The target is a muconolactone Delta-isomerase family protein from Rhodococcus opacus.

Target sequence: MKEFLVEMRTAVPESVDPAVRSRLGDDKSAAIARLTEEGKVTRLRRTSDDNKPYTIGFWTANDQVEFRQLIEQLPMYPWMRITMRPLTSHRFDPSRMS

Starting nanobody, numbered sequentially along the chain: QVQLQESGGGLVQAGGSLRLSCAASGSSIKIDVVTWYRQAPGKQREWVATMGRNDYKIYASSVEGRFTLSRDNAKNTVYLQMNSLKPEDTAVYYCNLRLEDTDYWGQGTQVTVSS

Every structure and binding outcome here is a computed prediction, not a measurement.

The first trial swaps the binder's Asp32 to Tyr in CDR1, where the aspartate hydrogen-bonds to the target's Tyr77 and rests against it. True or false: compared with the starting design, our template for now, predicted binding changes very little. False; it deteriorates. The model cannot place this variant reliably, perhaps because a bulky ring fits poorly where the short aspartate sat.

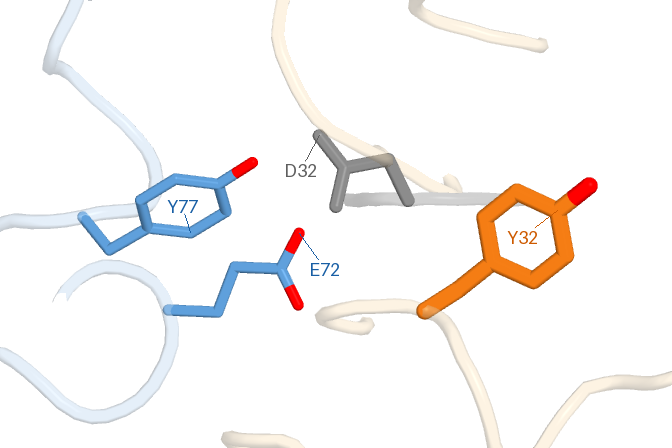
Asp32 to Tyr near target Glu72 and Tyr77, with the old side chain gray, the new one orange and target residues blue. Here and below, any dashes link polar atoms that lie close in one sampled model; the text goes by what most predictions agree on, which may be fewer bonds.

In CDR2, the binder's Tyr56 only grazes the target's Pro75 and Pro78. With Tyr56 to Phe, does predicted binding go up, go down or stay flat? Flat. The phenylalanine settles against both prolines, but neither that contact nor the missing hydroxyl seems to count for much here.

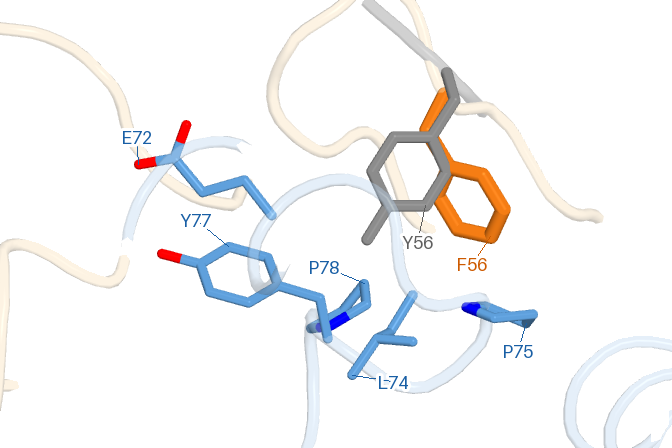
Tyr56 to Phe near target Pro75, Tyr77 and Pro78.

The binder's Asp101, in CDR3, brushes the target's Arg81. Assuming the Asp101 to Asn variant were built, would we expect it to beat the template? Probably not; they would be even. Asparagine makes a backbone hydrogen bond with Arg81, which may just offset giving up a negative charge near that arginine.

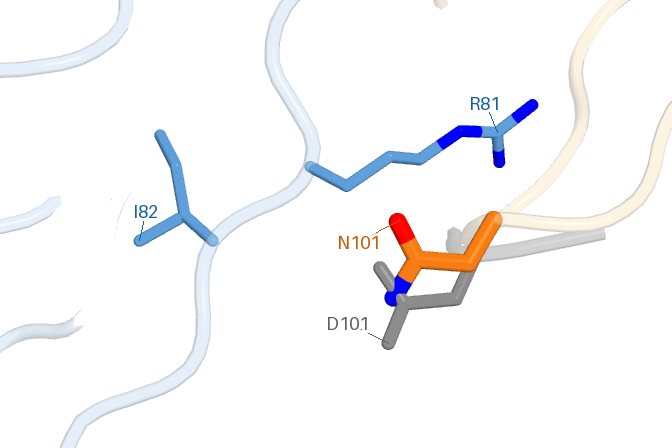
Asp101 to Asn beside target Arg81 and Ile82.

Back in CDR2, Ile58 leans on the target's Trp79. True or false: the Ile58 to Met variant is predicted to bind less tightly than the template. False; binding is roughly equal. The longer, flexible methionine keeps Trp79 and also reaches the target's Leu24 and Pro78, so touching more residues need not help.

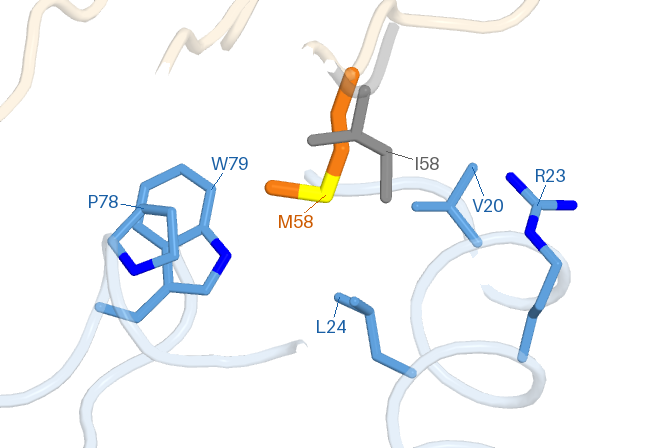
Ile58 to Met among target Leu24, Pro78 and Trp79.

Arg98, in CDR3, hydrogen-bonds to the target backbone at Tyr77 and Met80, while lying near the like charge of the target's Arg81. True or false: Arg98 to Trp hardly alters predicted binding. False; it deteriorates sharply. No dependable binding arrangement emerges. This template seems to rely on the arginine's hydrogen bonds more than it suffers from the repulsion.

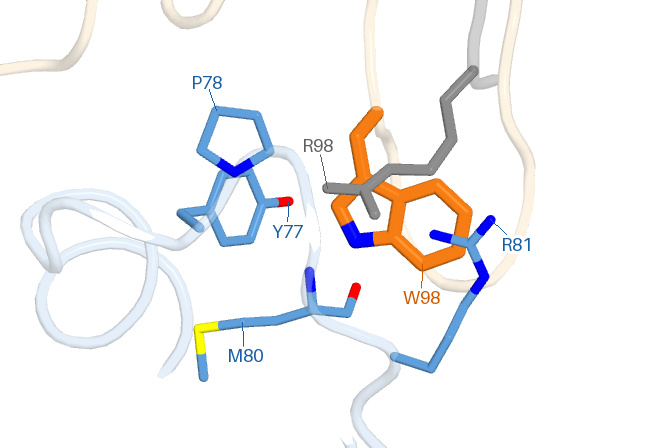
Arg98 to Trp near target Tyr77, Pro78, Met80 and Arg81.

Glu100, also in CDR3, has no lasting contact with the target. Up, down or flat: what does Glu100 to Phe do to predicted binding? Up, and this variant becomes the template. The ring lies against the target's Phe67, Arg68 and Ile71, and the residue makes a backbone hydrogen bond with the target's Tyr77. Covering that largely hydrophobic helix surface probably drives the gain.

The rest of the interface shifts too. Binder Tyr37 now hydrogen-bonds to target Trp79, and binder Tyr56 touches and hydrogen-bonds to target Asp27. Meanwhile, binder Asp32 and Thr50 let go of target Tyr77 and Pro78, respectively.

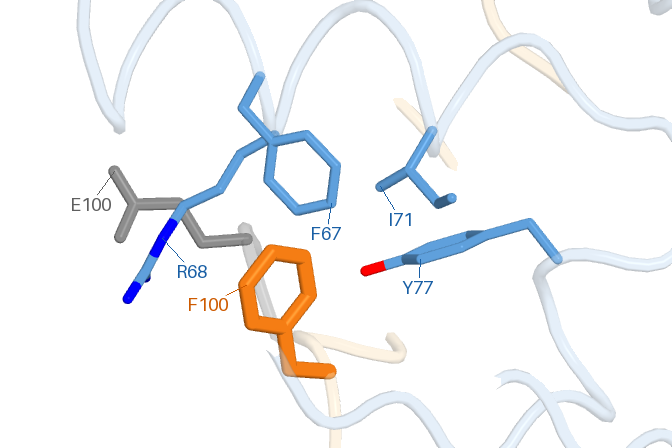
Glu100 to Phe near target Phe67, Arg68, Ile71 and Tyr77, with the old binder overlaid on the new pose.

In this template, binder Arg98 rests on the target's Tyr77 and Pro78 and makes backbone hydrogen bonds with both and with Met80, still close to Arg81. If Arg98 to Trp were built now, would we expect it to win? Probably not; they would be even. Tryptophan keeps the packing and the bonds to Tyr77 and Met80, loses the bond to Pro78, and leans on Arg81. With Phe100 apparently anchoring the loop, a swap that was costly before is tolerated.

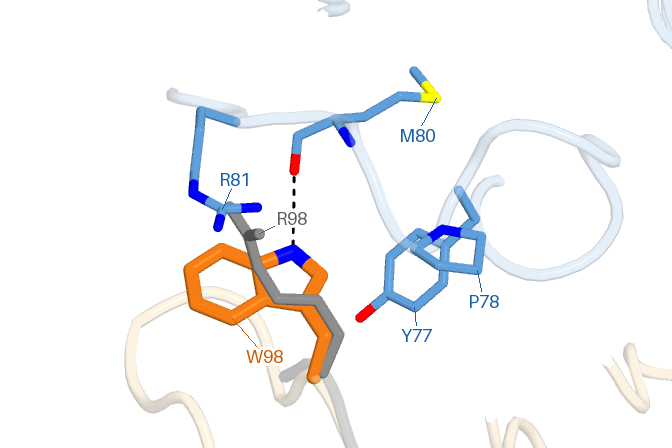
Arg98 to Trp in the Phe100 template, near target Tyr77, Pro78, Met80 and Arg81.

The binder's Asp32 now sits near the target's Glu72, another negative charge. True or false: Asp32 to Tyr gives weaker predicted binding than the template. True, and by a wide margin. Again the model finds no convincing placement. Any relief from repulsion is plausibly outweighed by the ring's bulk.

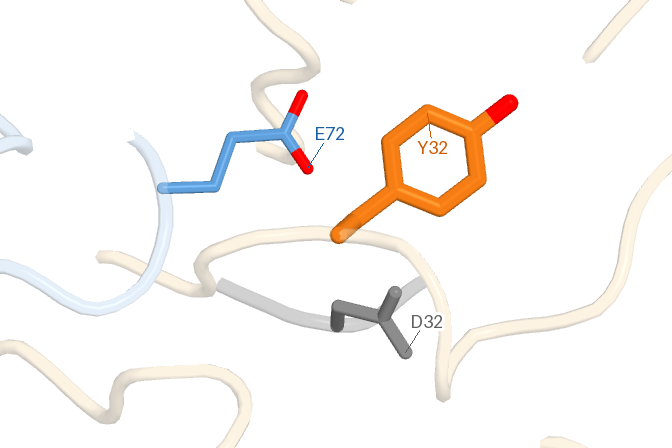
Asp32 to Tyr beside target Glu72.

The binder's Phe100 touches the target's Phe67, Arg68 and Ile71 and has its backbone bond with Tyr77. True or false: Phe100 to Val leaves predicted binding much as it is. False; it deteriorates. Valine makes no stable contact, the bonds from binder Tyr37 and Tyr56 vanish, and binder Asp32 and Thr50 regain their starting contacts. Valine is hydrophobic, but probably too short to reach the helix.

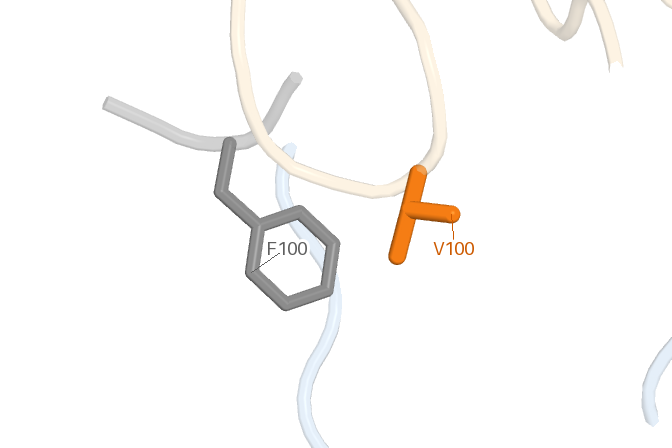
Phe100 to Val, with the old binder overlaid on the new pose.

Phe100 to Gly removes that same helix-facing side chain altogether. Is predicted binding up, down or flat? Down, steeply. Glycine holds no steady contact. Binder Thr50 returns to target Pro78, but Tyr37 loses its bond to target Trp79, and Arg98 loses part of its hold on target Tyr77 and Pro78. Added loop flexibility may compound the loss of the ring.

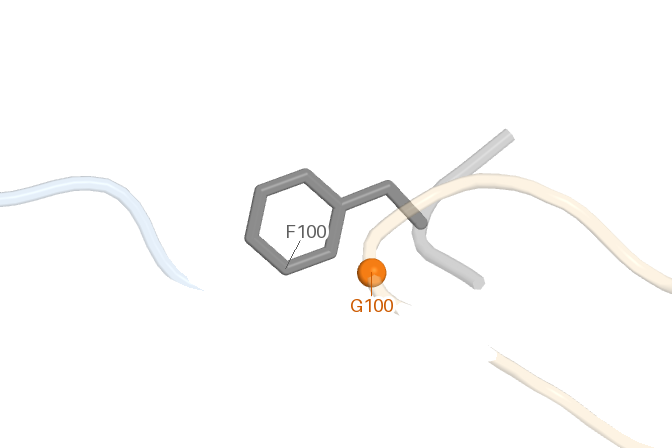
Phe100 to Gly, with the old binder overlaid on the new pose.

Return to binder Arg98, lying along the target's Tyr77, Pro78 and Met80. Would an Arg98 to Gly variant be expected to outdo the template? Probably not; it would fall far short, with no trustworthy placement on the target. Since tryptophan serves in this template, the position seems to need a large side chain that can pack and donate a hydrogen bond, more than it needs a charge.

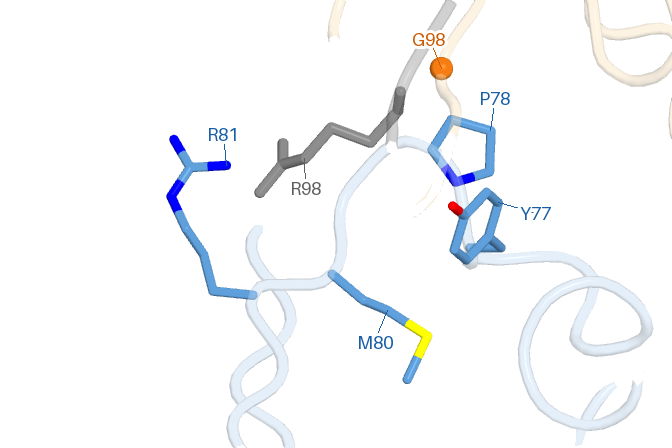
Arg98 to Gly near target Tyr77, Pro78, Met80 and Arg81.

Gly52, in the binder's CDR2, makes no consistent contact with the target. True or false: the Gly52 to Leu variant is predicted to bind less tightly than the template. False; it binds more tightly in the model and becomes the template, carrying Phe100 along. Leucine nestles against the target's Gln73, Pro75 and Pro78, probably filling space that glycine left empty. The gain comes even though binder Arg53 stops packing against target Glu72 and binder Arg98 loses its backbone bond with target Tyr77.

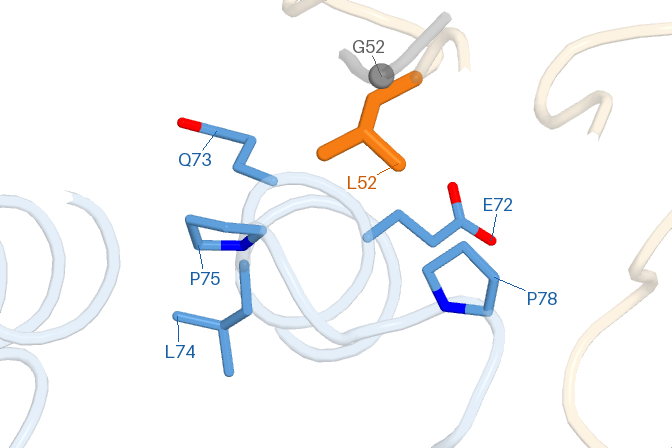
Gly52 to Leu near target Gln73, Pro75 and Pro78.

Now take that leucine, seated against the target's Gln73 and the two prolines, and swap Leu52 to Phe. True or false: predicted binding scarcely changes. False; it deteriorates greatly. The ring keeps the prolines but loses Gln73. Binder Tyr56 also stops packing against target Asp27 and Pro75, and binder Ile58 leaves target Val20. The space seems to suit leucine, while a larger, rigid ring displaces its neighbors.

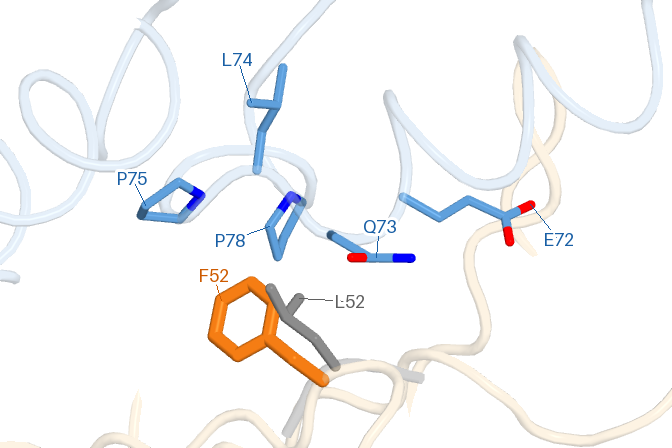
Leu52 to Phe near target Gln73, Pro75 and Pro78.

In CDR1, Val33 rests against the target's Tyr77. Does Val33 to Ile send predicted binding up, send it down or leave it flat? Flat. Isoleucine keeps Tyr77 and also touches the target's Glu72. There seems to be room for an extra carbon, though it gains little beside a charged residue.

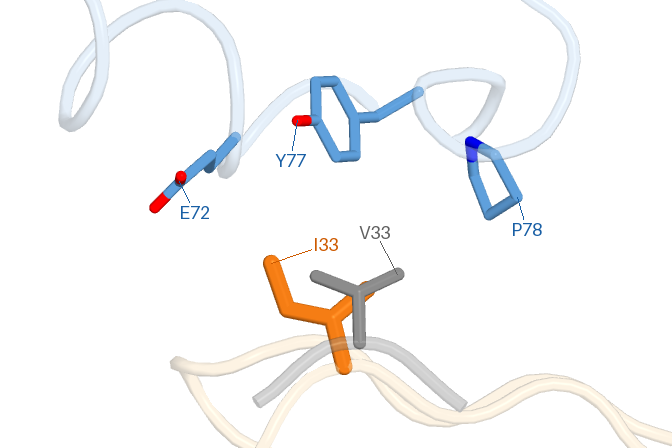
Val33 to Ile near target Glu72, Tyr77 and Pro78.

The binder's Tyr56 currently hydrogen-bonds to the target's Asp27 and lies against both Asp27 and Pro75. Assuming Tyr56 to Trp were built, would we expect it to beat the template? Probably not; it would fall well short. Tryptophan only skims Asp27, while binder Leu52 loses target Gln73 and binder Ile58 loses target Val20. Phenylalanine was tolerated in the starting design, so size may matter as much as the lost hydrogen bond, although that comparison spans different templates.

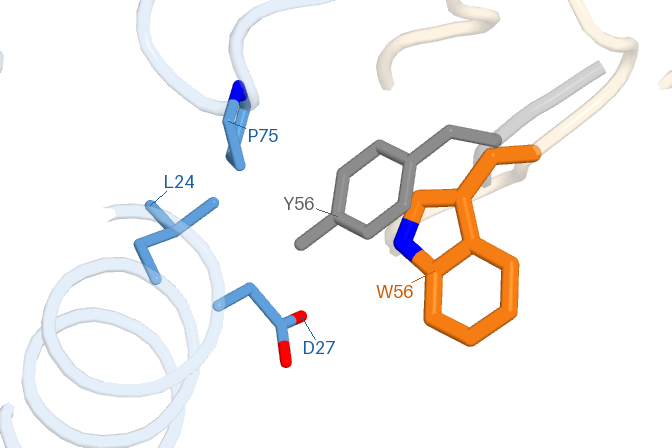
Tyr56 to Trp near target Leu24, Asp27 and Pro75.

The binder's Asp101 now hydrogen-bonds to the backbone of the target's Ile82. True or false: on this template, Asp101 to Asn weakens predicted binding. False; the variant is predicted to bind more tightly, and the swap is kept. Asparagine preserves that bond and nestles against the target's Arg81 and Ile82, while binder Phe100 picks up contact with target Ile71. This swap made no difference in the starting design. With the loop now seated against the target's strand, a neutral amide may be easier to bury than a charge.

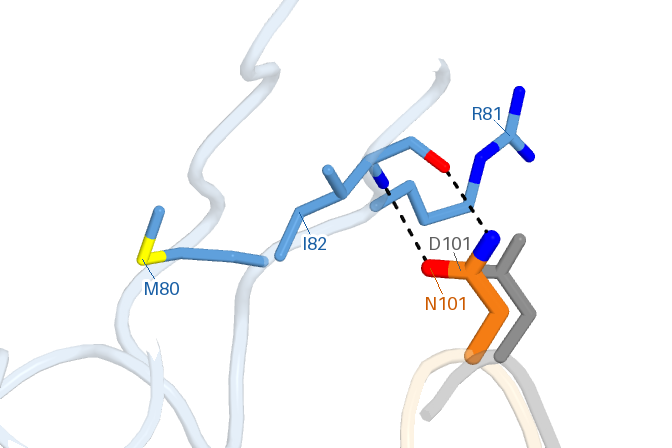
Asp101 to Asn beside target Met80, Arg81 and Ile82.

The best design overall combines Glu100 to Phe, Gly52 to Leu and Asp101 to Asn. It is predicted to bind far better than the start, with a confidently modelled interface.

Final sequence: QVQLQESGGGLVQAGGSLRLSCAASGSSIKIDVVTWYRQAPGKQREWVATMLRNDYKIYASSVEGRFTLSRDNAKNTVYLQMNSLKPEDTAVYYCNLRLFNTDYWGQGTQVTVSS

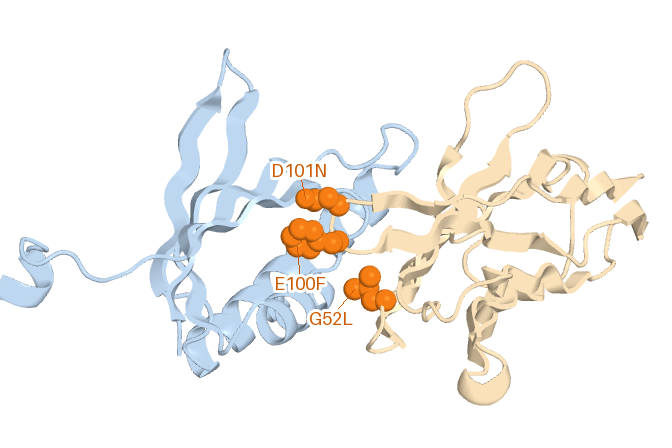
The final complex, with the target pale blue, the binder pale orange and the side chains that differ from the start as orange spheres.

So what does this target want from a binder? The predictions favor close packing around its loop from Pro75 to Trp79, with hydrogen bonds to the nearby backbone. In the binder's CDR3, they favor a large side chain such as arginine at 98, phenylalanine at 100 to reach target Ile71 and Ile82, and, in that setting, neutral asparagine at 101. In CDR2, they favor leucine at 52 against target Pro78 and tyrosine at 56 bonding to target Asp27. Binder positions 33 and 58 each tolerated a similar hydrophobic residue.

Other contacts in the final model were never varied. Framework Trp47 covers target Val16, Val20 and Trp79, framework Tyr37 and Ser61 hydrogen-bond to target Trp79 and Asp17, and binder Arg53 and Glu64 form salt bridges with target Glu72 and Arg23, respectively.

The predictions disfavor small side chains at binder positions 98 and 100, tryptophan at 98 without Phe100, and the bulk of tyrosine at 32, phenylalanine at 52 or tryptophan at 56.